A phenylalanine on one helix of the target, a helix-turn-helix transcriptional regulator from Methanobrevibacter, lay at the centre of the binding site, where all three CDR loops of a 122-residue nanobody converged on it. All structures and binding outcomes described here were computed predictions, and none was measured.

Target sequence: MALEEKLYGNQFERNIVGSAIKSISNKWTFYILKDLFLGKKRFTQFQENRPNLDNKSLSRCLKSMENNNLIEKKINNHETEYFLTSKGMKLNKILYELIIFALDTHDGDFYTNEEIMFIKETYIDILNL

Starting binder: EVQLVESGGGLVQPGRSLTLSCAASGFSIDNYVGGWYRQAPGKQRELVAAIARSPTLYADSVKGRFTISRDNAKNSIYLQMNSLRPEDTALYYCALVELATSLSGDNENAYWGQGTQVTVSS

Backbone model:
Amino acid sequence: MALEEKLYGNQFERNIVGSAIKSISNKWTFYILKDLFLGKKRFTQFQENRPNLDNKSLSRCLKSMENNNLIEKKINNHETEYFLTSKGMKLNKILYELIIFALDTHDGDFYTNEEIMFIKETYIDILNL
Amino acid sequence: EVQLVESGGGLVQPGRSLTLSCAASGFSIDNYVGGWYRQAPGKQRELVAAIARSPTLYADSVKGRFTISRDNAKNSIYLQMNSLRPEDTALYYCALVELATSLSGDNENAYWGQGTQVTVSS
């Protein structure tokens, strides 16, 4: 409240950018987004290879994403399935740039040029870019 | 329970062909990079070939001789090895690697099979 008035050179930024940041602030959000772009849609699929993602943490993340209109759930054949909304799909470019940032700032000896191209091609395909 | 089961290794003469198979259970391979790696005695495990949904990557030493493929319906990854050489002798491992993680042979976060021996000898 008081901070809003103080920051208006950035109040626009606080209303729009801050809302965007909050919508993606759960530490699992981008992991689940990646899974959804890959076509995963069920609770247990999101936990594959993630021993630190317990049921409570995943439920909390999915609820947050749903409340921010990034995903919706549907009942199909008595199973709950999760799908990206049109708003959620618009995060594809942000996820790609996060991957590019990680590749650009990583130790150069970690990846060969061929591996970097392979990763980029893979994510262009998955993210429908 | 993720499990990777390799098969198709054996003893063959130089110039011959083998097909390695890796059947995955417990989850879909569609969401992973499939990889074949090999480890010769006294050497580090090295990447031979990788496949995502469609992009492929090959080690220089096997380009033109080996072909990686996947069959999502069978949840399986294959390595066709043609024109085998004694230098290809190694224990071959199947791996499933999370997208955008290291393809290094020492990636502890990948799923690894038990390995299948390929021996190329006259």

Residues are numbered sequentially along each chain, not by an antibody scheme. The central phenylalanine, Phe118, was surrounded by the binder's Val33 in CDR1, Ala50, Ala52, Pro55 and Leu57 in CDR2, and Leu103 in CDR3. Nearby, binder Leu99 rested against the target's Leu38, Thr122, Tyr123 and Ile126. Each variant was made from and compared with the baseline, meaning the best design so far.

With aspartate in place of Asn31 and leucine in place of Arg53, the binder's predicted grip on the target was looser than before. In CDR1, Asn31 had packed against target Leu38, which the aspartate only grazed. In CDR2, position 53 exchanged its contact with target Ile126 for one with Asp125. Leucine is a poor partner for a carboxylate, which may have contributed, although neither mutation was tested alone.

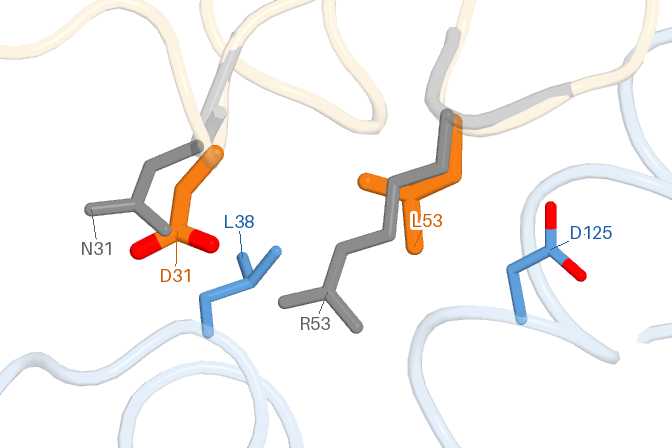
Leucine in place of Arg53 and aspartate in place of Asn31, with the old binder overlaid on the new pose, old side chains in gray, new ones in orange, and target Leu38 and Asp125 in blue. The close-ups each come from a single predicted structure, whose polar contacts are dashed; the text goes by what most predictions agree on, which may be fewer bonds.

In the model, methionine in place of both Arg53 and Leu57 left the binder about as good at binding the target. Met53 kept the contact with target Ile126, and Met57 lay against Glu114, Glu115 and Phe118 as the leucine had. A flexible nonpolar chain apparently sufficed at both CDR2 positions. As with every tie, the baseline was kept.

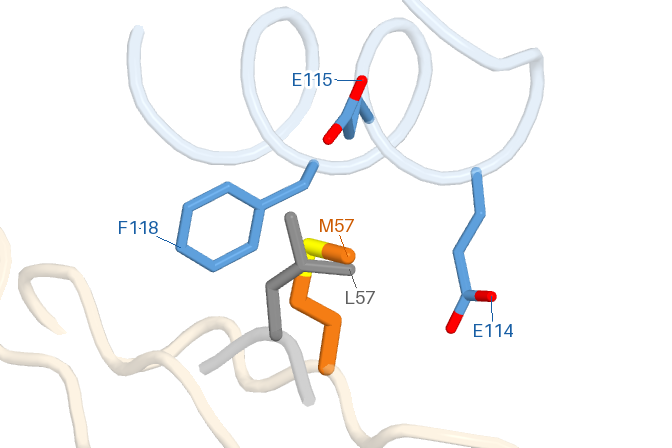
Methionine in place of Leu57, with target Glu114, Glu115 and Phe118.

The binder with asparagine in place of Thr101 was expected to bind about as avidly as the baseline. This CDR3 threonine had no consistent partner, and the asparagine only brushed target Lys34 and Arg50. The binder shifted and its Leu103 left target Phe118, at no evident net cost.

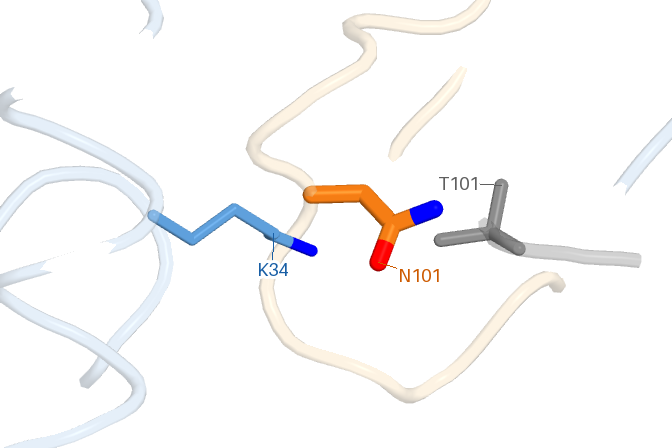
Asparagine in place of Thr101, with target Lys34 and the old binder overlaid on the new pose.

Modeling suggested that, with tyrosine in place of Ile51, arginine in place of Tyr58 and isoleucine in place of Tyr111, the binder lost affinity. The original residues had only skimmed target Phe118, Glu114 and Asn49, respectively. The variant could not be placed reliably on the target, so its contacts offered no explanation.

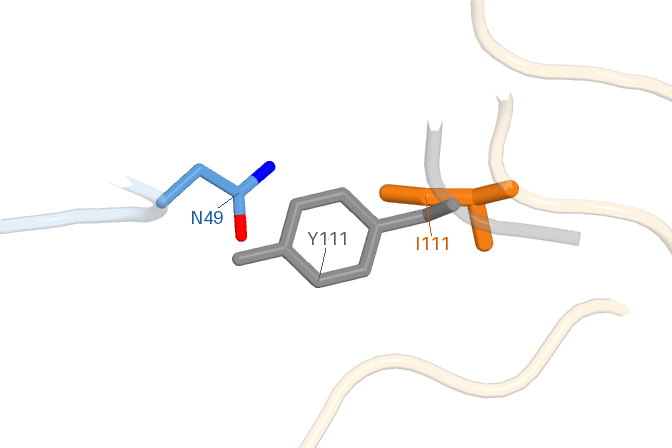
Isoleucine in place of binder Tyr111, with target Asn49.

Set against the baseline, the variant with asparagine in place of Tyr32 was predicted to bind about the same. The CDR1 tyrosine had made glancing contact with target Lys40 and Glu48, whereas the asparagine found no lasting partner. The pose changed, separating binder Leu99 from target Ile126 and binder Leu103 from target Phe118, so neither contact appeared indispensable here.

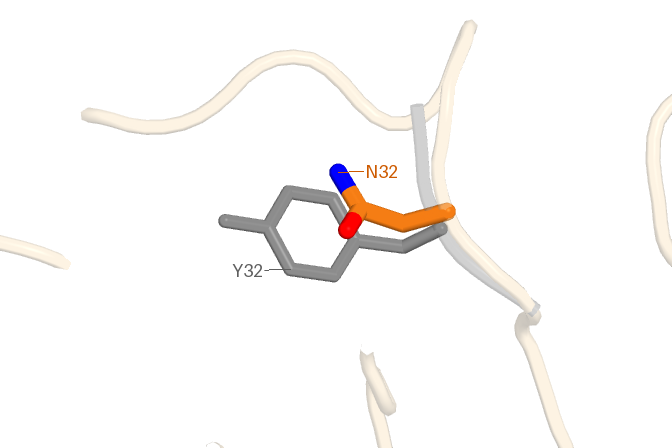
Asparagine in place of Tyr32, with the old binder overlaid on the new pose.

With glutamate in place of Asn31 and threonine in place of Tyr111, the binder's computed grip was essentially no tighter or looser. Position 31 moved from target Leu38 to Lys40, a reasonable neighbour for an acid, and position 111 lost its faint contact with target Asn49. The backbone of binder Ala100 gained a hydrogen bond to the target's own Tyr111, without a net benefit.

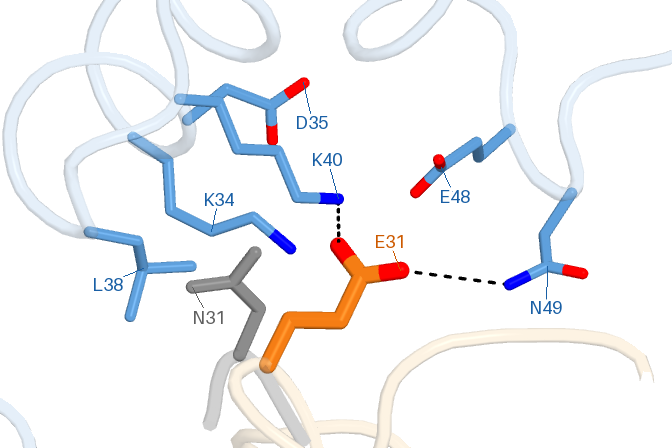
Glutamate in place of Asn31, with target residues including Leu38 and Lys40.

Lysine in place of Ile51 and valine in place of Thr101 appeared to leave the modelled binder neither better nor worse at binding. Position 51 remained at the fringe of target Phe118. Backbone hydrogen bonds formed from the previously unengaged position 101 to target Tyr111, and from binder Ser54 to target Asp125. Such bonds replace bonds to water, which may explain their small effect. The starting design remained the baseline.

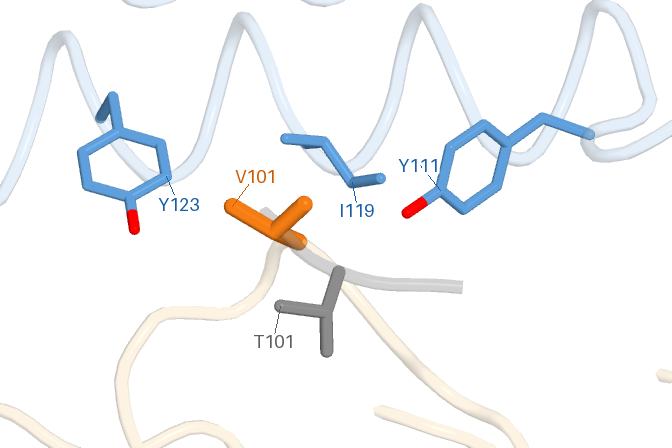
Valine in place of Thr101, with target Tyr111, Ile119 and Tyr123.

The binder with glycine in place of Ala100 and leucine in place of Ser102 was expected to bind more avidly than the baseline. Ala100 had leaned on target Tyr123, and Ser102 on target Phe110. In a shifted pose, both new residues hydrogen-bonded to Tyr123 through their backbones, and Leu102 also packed against it. Binder Arg53 gained a salt bridge to target Asp125, while binder Leu103 moved from target Phe118 to Lys34 and Ile99. Glycine's small size and flexibility may have let CDR3 settle closer, but the two effects were not separated. Both mutations were carried forward.

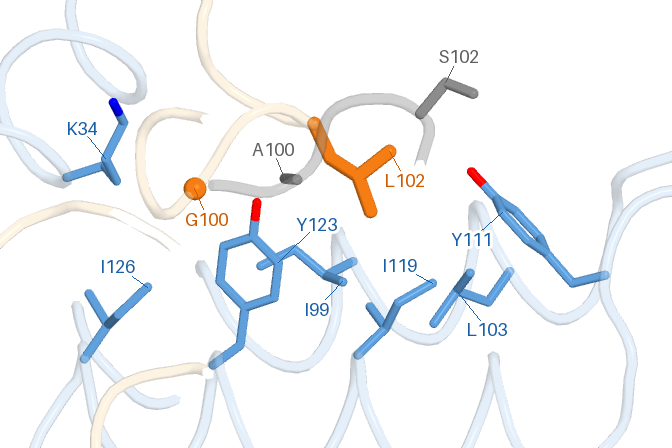
Glycine in place of Ala100 and leucine in place of Ser102, with target residues including Lys34, Ile99 and Tyr123, and the old binder overlaid on the new pose.

Modeling suggested that, with tyrosine in place of Asn109, the binder gained affinity. This CDR3 position lay against target Asn49 both before and after. The aromatic ring plausibly offered that loop residue a broader surface, although no new partner accounted for the gain. Tyr109 joined the baseline.

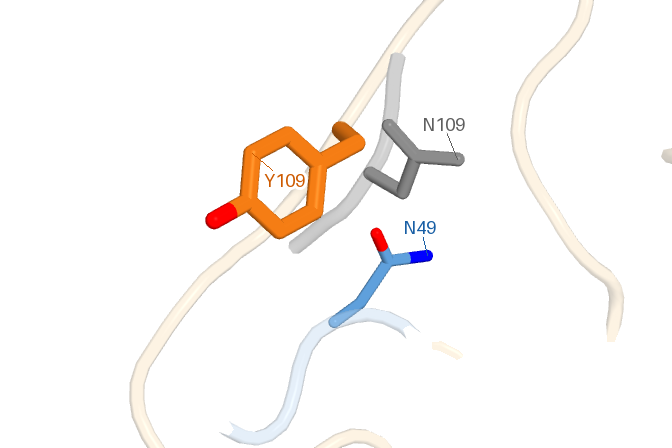
Tyrosine in place of Asn109, with target Asn49.

Compared with that baseline, the variant with leucine in place of Gly100 and phenylalanine in place of Tyr109 was predicted to bind far more weakly. Phe109 still met target Asn49, but Leu100 pressed against target Lys34 and Leu38, and positions 100 and 102 both lost their hold on Tyr123. Binder Asn31 also lost a hydrogen bond to the Leu38 backbone, though Leu99 gained contact with target Thr122. Bulk at position 100 seemed the likelier cause, but was not tested alone.

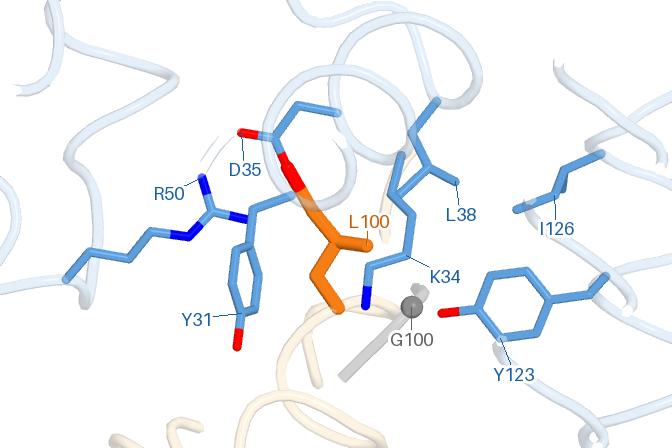
Leucine in place of Gly100, with target residues including Lys34, Leu38 and Tyr123.

With proline in place of Gly105 and aspartate in place of Tyr109, the predicted grip was looser than before. Gly105 had grazed target Tyr31 and Arg50, and Tyr109 had rested on Asn49, but neither replacement engaged the target consistently. Binder Leu102 left target Tyr123 for Tyr111 and Ile119. Either a stiffer CDR3 or the missing ring could have been responsible.

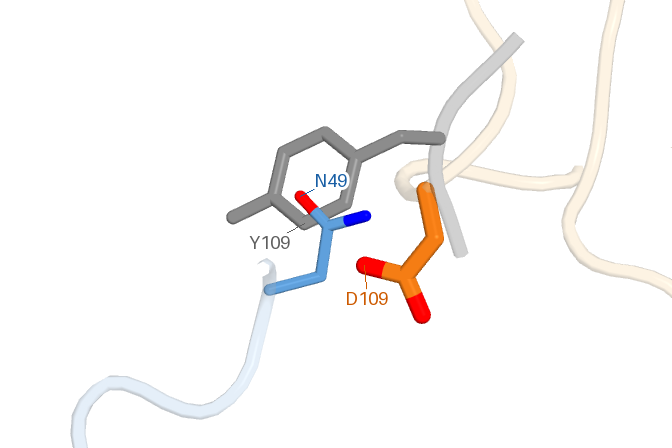
Aspartate in place of Tyr109, with target Asn49.

In the model, tyrosine in place of Pro55 and glutamine in place of Ser104 left the binder much worse at binding. Tyr55 kept the proline's partners, target Phe118 and Glu121, while position 104 traded a backbone hydrogen bond to target Arg50 for packing against Tyr31. Binder Gly100 lost its bond to target Tyr123, and binder Leu103 parted from target Leu95 and Ile99. A disturbed CDR3 was one possible cause, and the loss of proline's rigidity in CDR2 another.

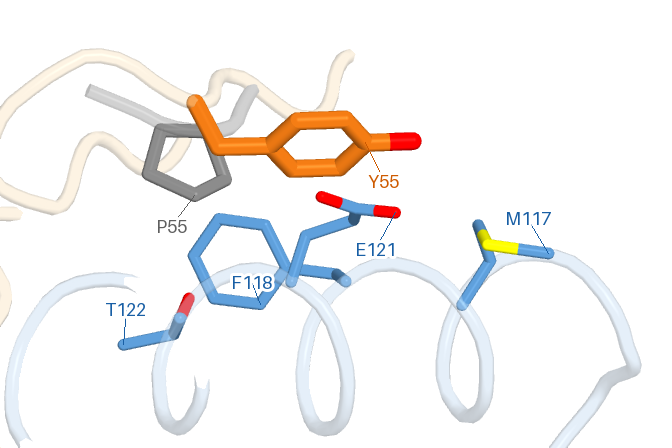
Tyrosine in place of Pro55, with target Met117, Phe118, Glu121 and Thr122.

The binder with tyrosine in place of Asn31 and phenylalanine in place of Leu57 was expected to bind less avidly than the baseline. The tyrosine spread over target Leu38, Gly39 and Lys40 but gave up the hydrogen bond to the Leu38 backbone. Phe57 added target Glu115 to Glu114 and Phe118. Elsewhere, binder Arg53 bonded to the Leu38 backbone and stopped packing against target Asp125, and binder Leu103 lost target Tyr31 and Arg50. The larger rings seemingly gained local contact at the expense of the wider fit.

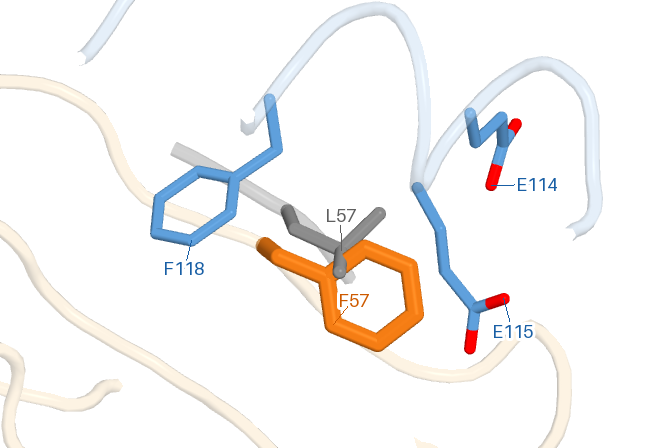
Phenylalanine in place of Leu57, with target Glu114, Glu115 and Phe118.

Modeling suggested that, with threonine in place of Val33, asparagine in place of Thr101 and serine in place of Leu102, the binder gained affinity. Thr33, similar in shape to valine, stayed on target Phe118. Position 101 went from skimming target Tyr123 to hydrogen-bonding with Lys34, while Ser102 released Tyr123. As the pose shifted, the backbone of binder Leu99 also bonded to Lys34, and binder Glu98 reached target Leu38, albeit near the like-charged Asp35. These gains apparently outweighed the losses, which included binder Leu103's contacts with target Tyr31, Lys34 and Arg50. Asn101 alone had been neutral in the starting design, so any benefit from it probably depended on context. All three mutations were carried forward.

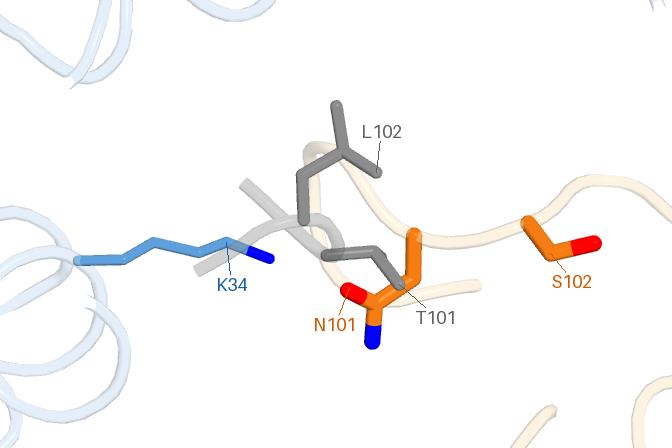
Serine in place of Leu102 and asparagine in place of Thr101, with target Lys34 and the old binder overlaid on the new pose.

Against this baseline, the variant with asparagine in place of Tyr109 was predicted to bind about equally well. Both residues packed against target Asn49. The ring's earlier advantage thus seemed to depend on the surrounding loop or pose, and the contacts did not show why. Tyr109 was retained.

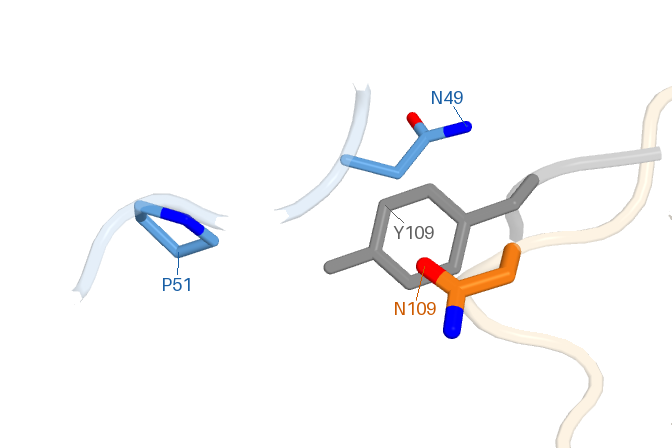
Asparagine in place of Tyr109, with target Asn49 and Pro51.

With leucine in place of both Asn31 and Thr33, and glutamine in place of Asn101, the computed grip was about as tight as before. Leu31 covered target Leu38, Gly39 and Lys40 without asparagine's hydrogen bond, and Leu33 stayed on Phe118. Position 101 exchanged its bond to target Lys34 for a backbone bond to target Tyr111. New polar links, from binder Tyr32 to target Glu48 and from binder Glu98 to target Asn49 and Arg50, may have offset packing lost at Leu38 and Asp125. The baseline was unchanged.

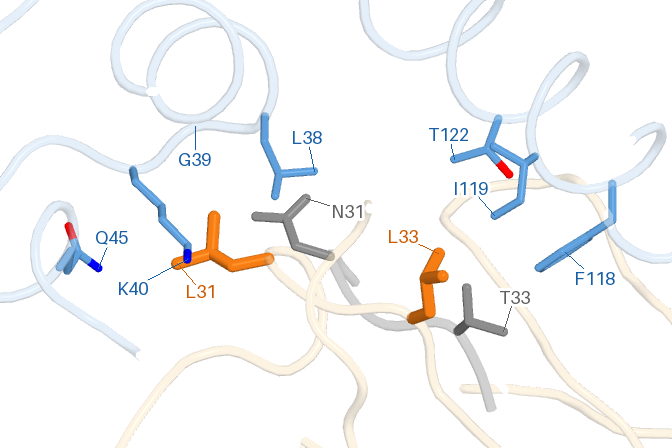
Leucine in place of Asn31 and Thr33, with target residues including Leu38, Gly39, Lys40 and Phe118.

Tyrosine in place of Thr33 and aspartate in place of Tyr109 appeared to leave the modelled binder worse at binding. Tyr33 kept target Phe118 and also reached Thr122, while Asp109 still lay against Asn49. The contacts did not explain the decline, though crowding by the new ring or the cost of partly burying a charge could have contributed.

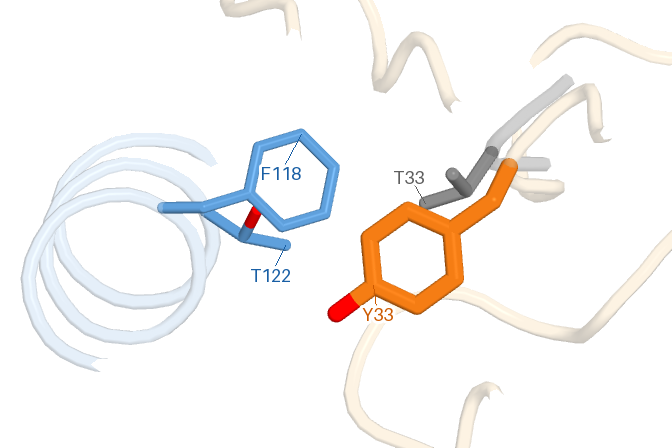
Tyrosine in place of Thr33, with target Phe118 and Thr122.

The binder with tyrosine in place of Thr33, glycine in place of Ser54 and aspartate in place of Tyr109 was expected to bind less avidly than the baseline. Position 54 had no stable partner in either form. Tyr33 lay against target Phe118 and Thr122 and hydrogen-bonded to the latter, but binder Ala52 lost Thr122, and Asp109 only grazed target Asn49. The tyrosine may have displaced an existing contact, although its effect was never separated from the aspartate's.

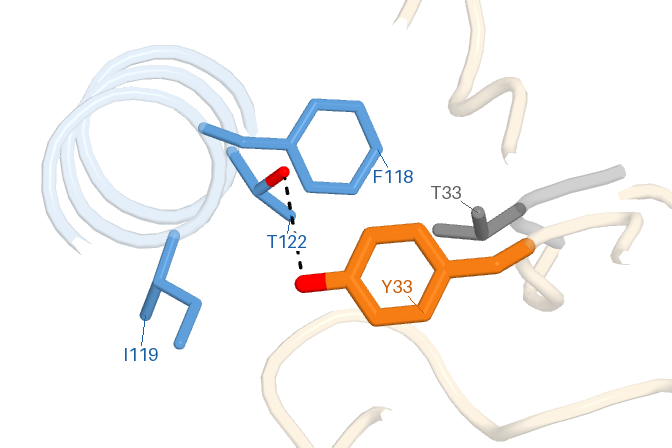
Tyrosine in place of Thr33, with target Phe118, Ile119 and Thr122.

The best design overall carried threonine in place of Val33, glycine in place of Ala100, asparagine in place of Thr101 and tyrosine in place of Asn109, with position 102 returned to serine. It was predicted to bind far better than the starting design, and its interface was modelled with moderate confidence.

Final binder: EVQLVESGGGLVQPGRSLTLSCAASGFSIDNYTGGWYRQAPGKQRELVAAIARSPTLYADSVKGRFTISRDNAKNSIYLQMNSLRPEDTALYYCALVELGNSLSGDNEYAYWGQGTQVTVSS

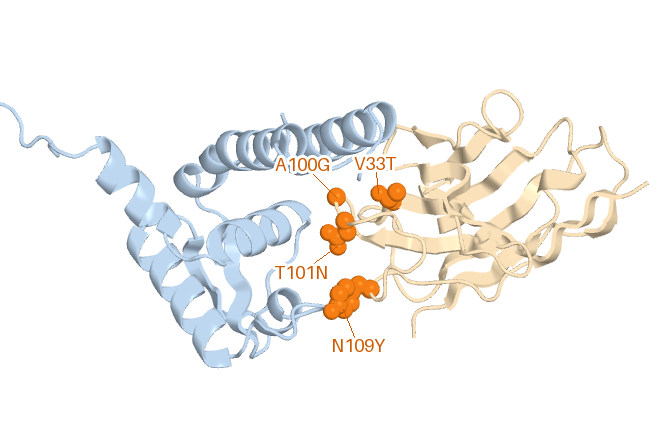
The final complex, with the target in pale blue, the binder in pale orange and the side chains that differ from the start as orange spheres.

Taken together, the predictions favored small or medium side chains around target Phe118, supplied by the binder's Thr33, Ala50, Ala52, Pro55, Leu57 and Leu103. In CDR3, they favored nonpolar Leu99 against target Leu38, Thr122 and Ile126, glycine at 100 for a backbone bond to Tyr123, and a hydrogen-bonding partner for Lys34 at 101. An uncharged residue at 109, tyrosine or, in the final setting, asparagine, suited target Asn49, and binder Asn31 bonded to the Leu38 backbone. Complementary charges completed the interface, with binder Arg53 paired with target Asp125, Lys63 with Glu114, and Glu98 with Lys34 and Lys40.

The predictions disfavored variants with leucine at 100, aromatic rings at 31, 33, 55 or 57, proline at 105 or aspartate at 109, although each was tested only alongside other mutations. Both of the largest predicted losses broke the bond from position 100 to target Tyr123, which made that backbone contact the one most worth preserving.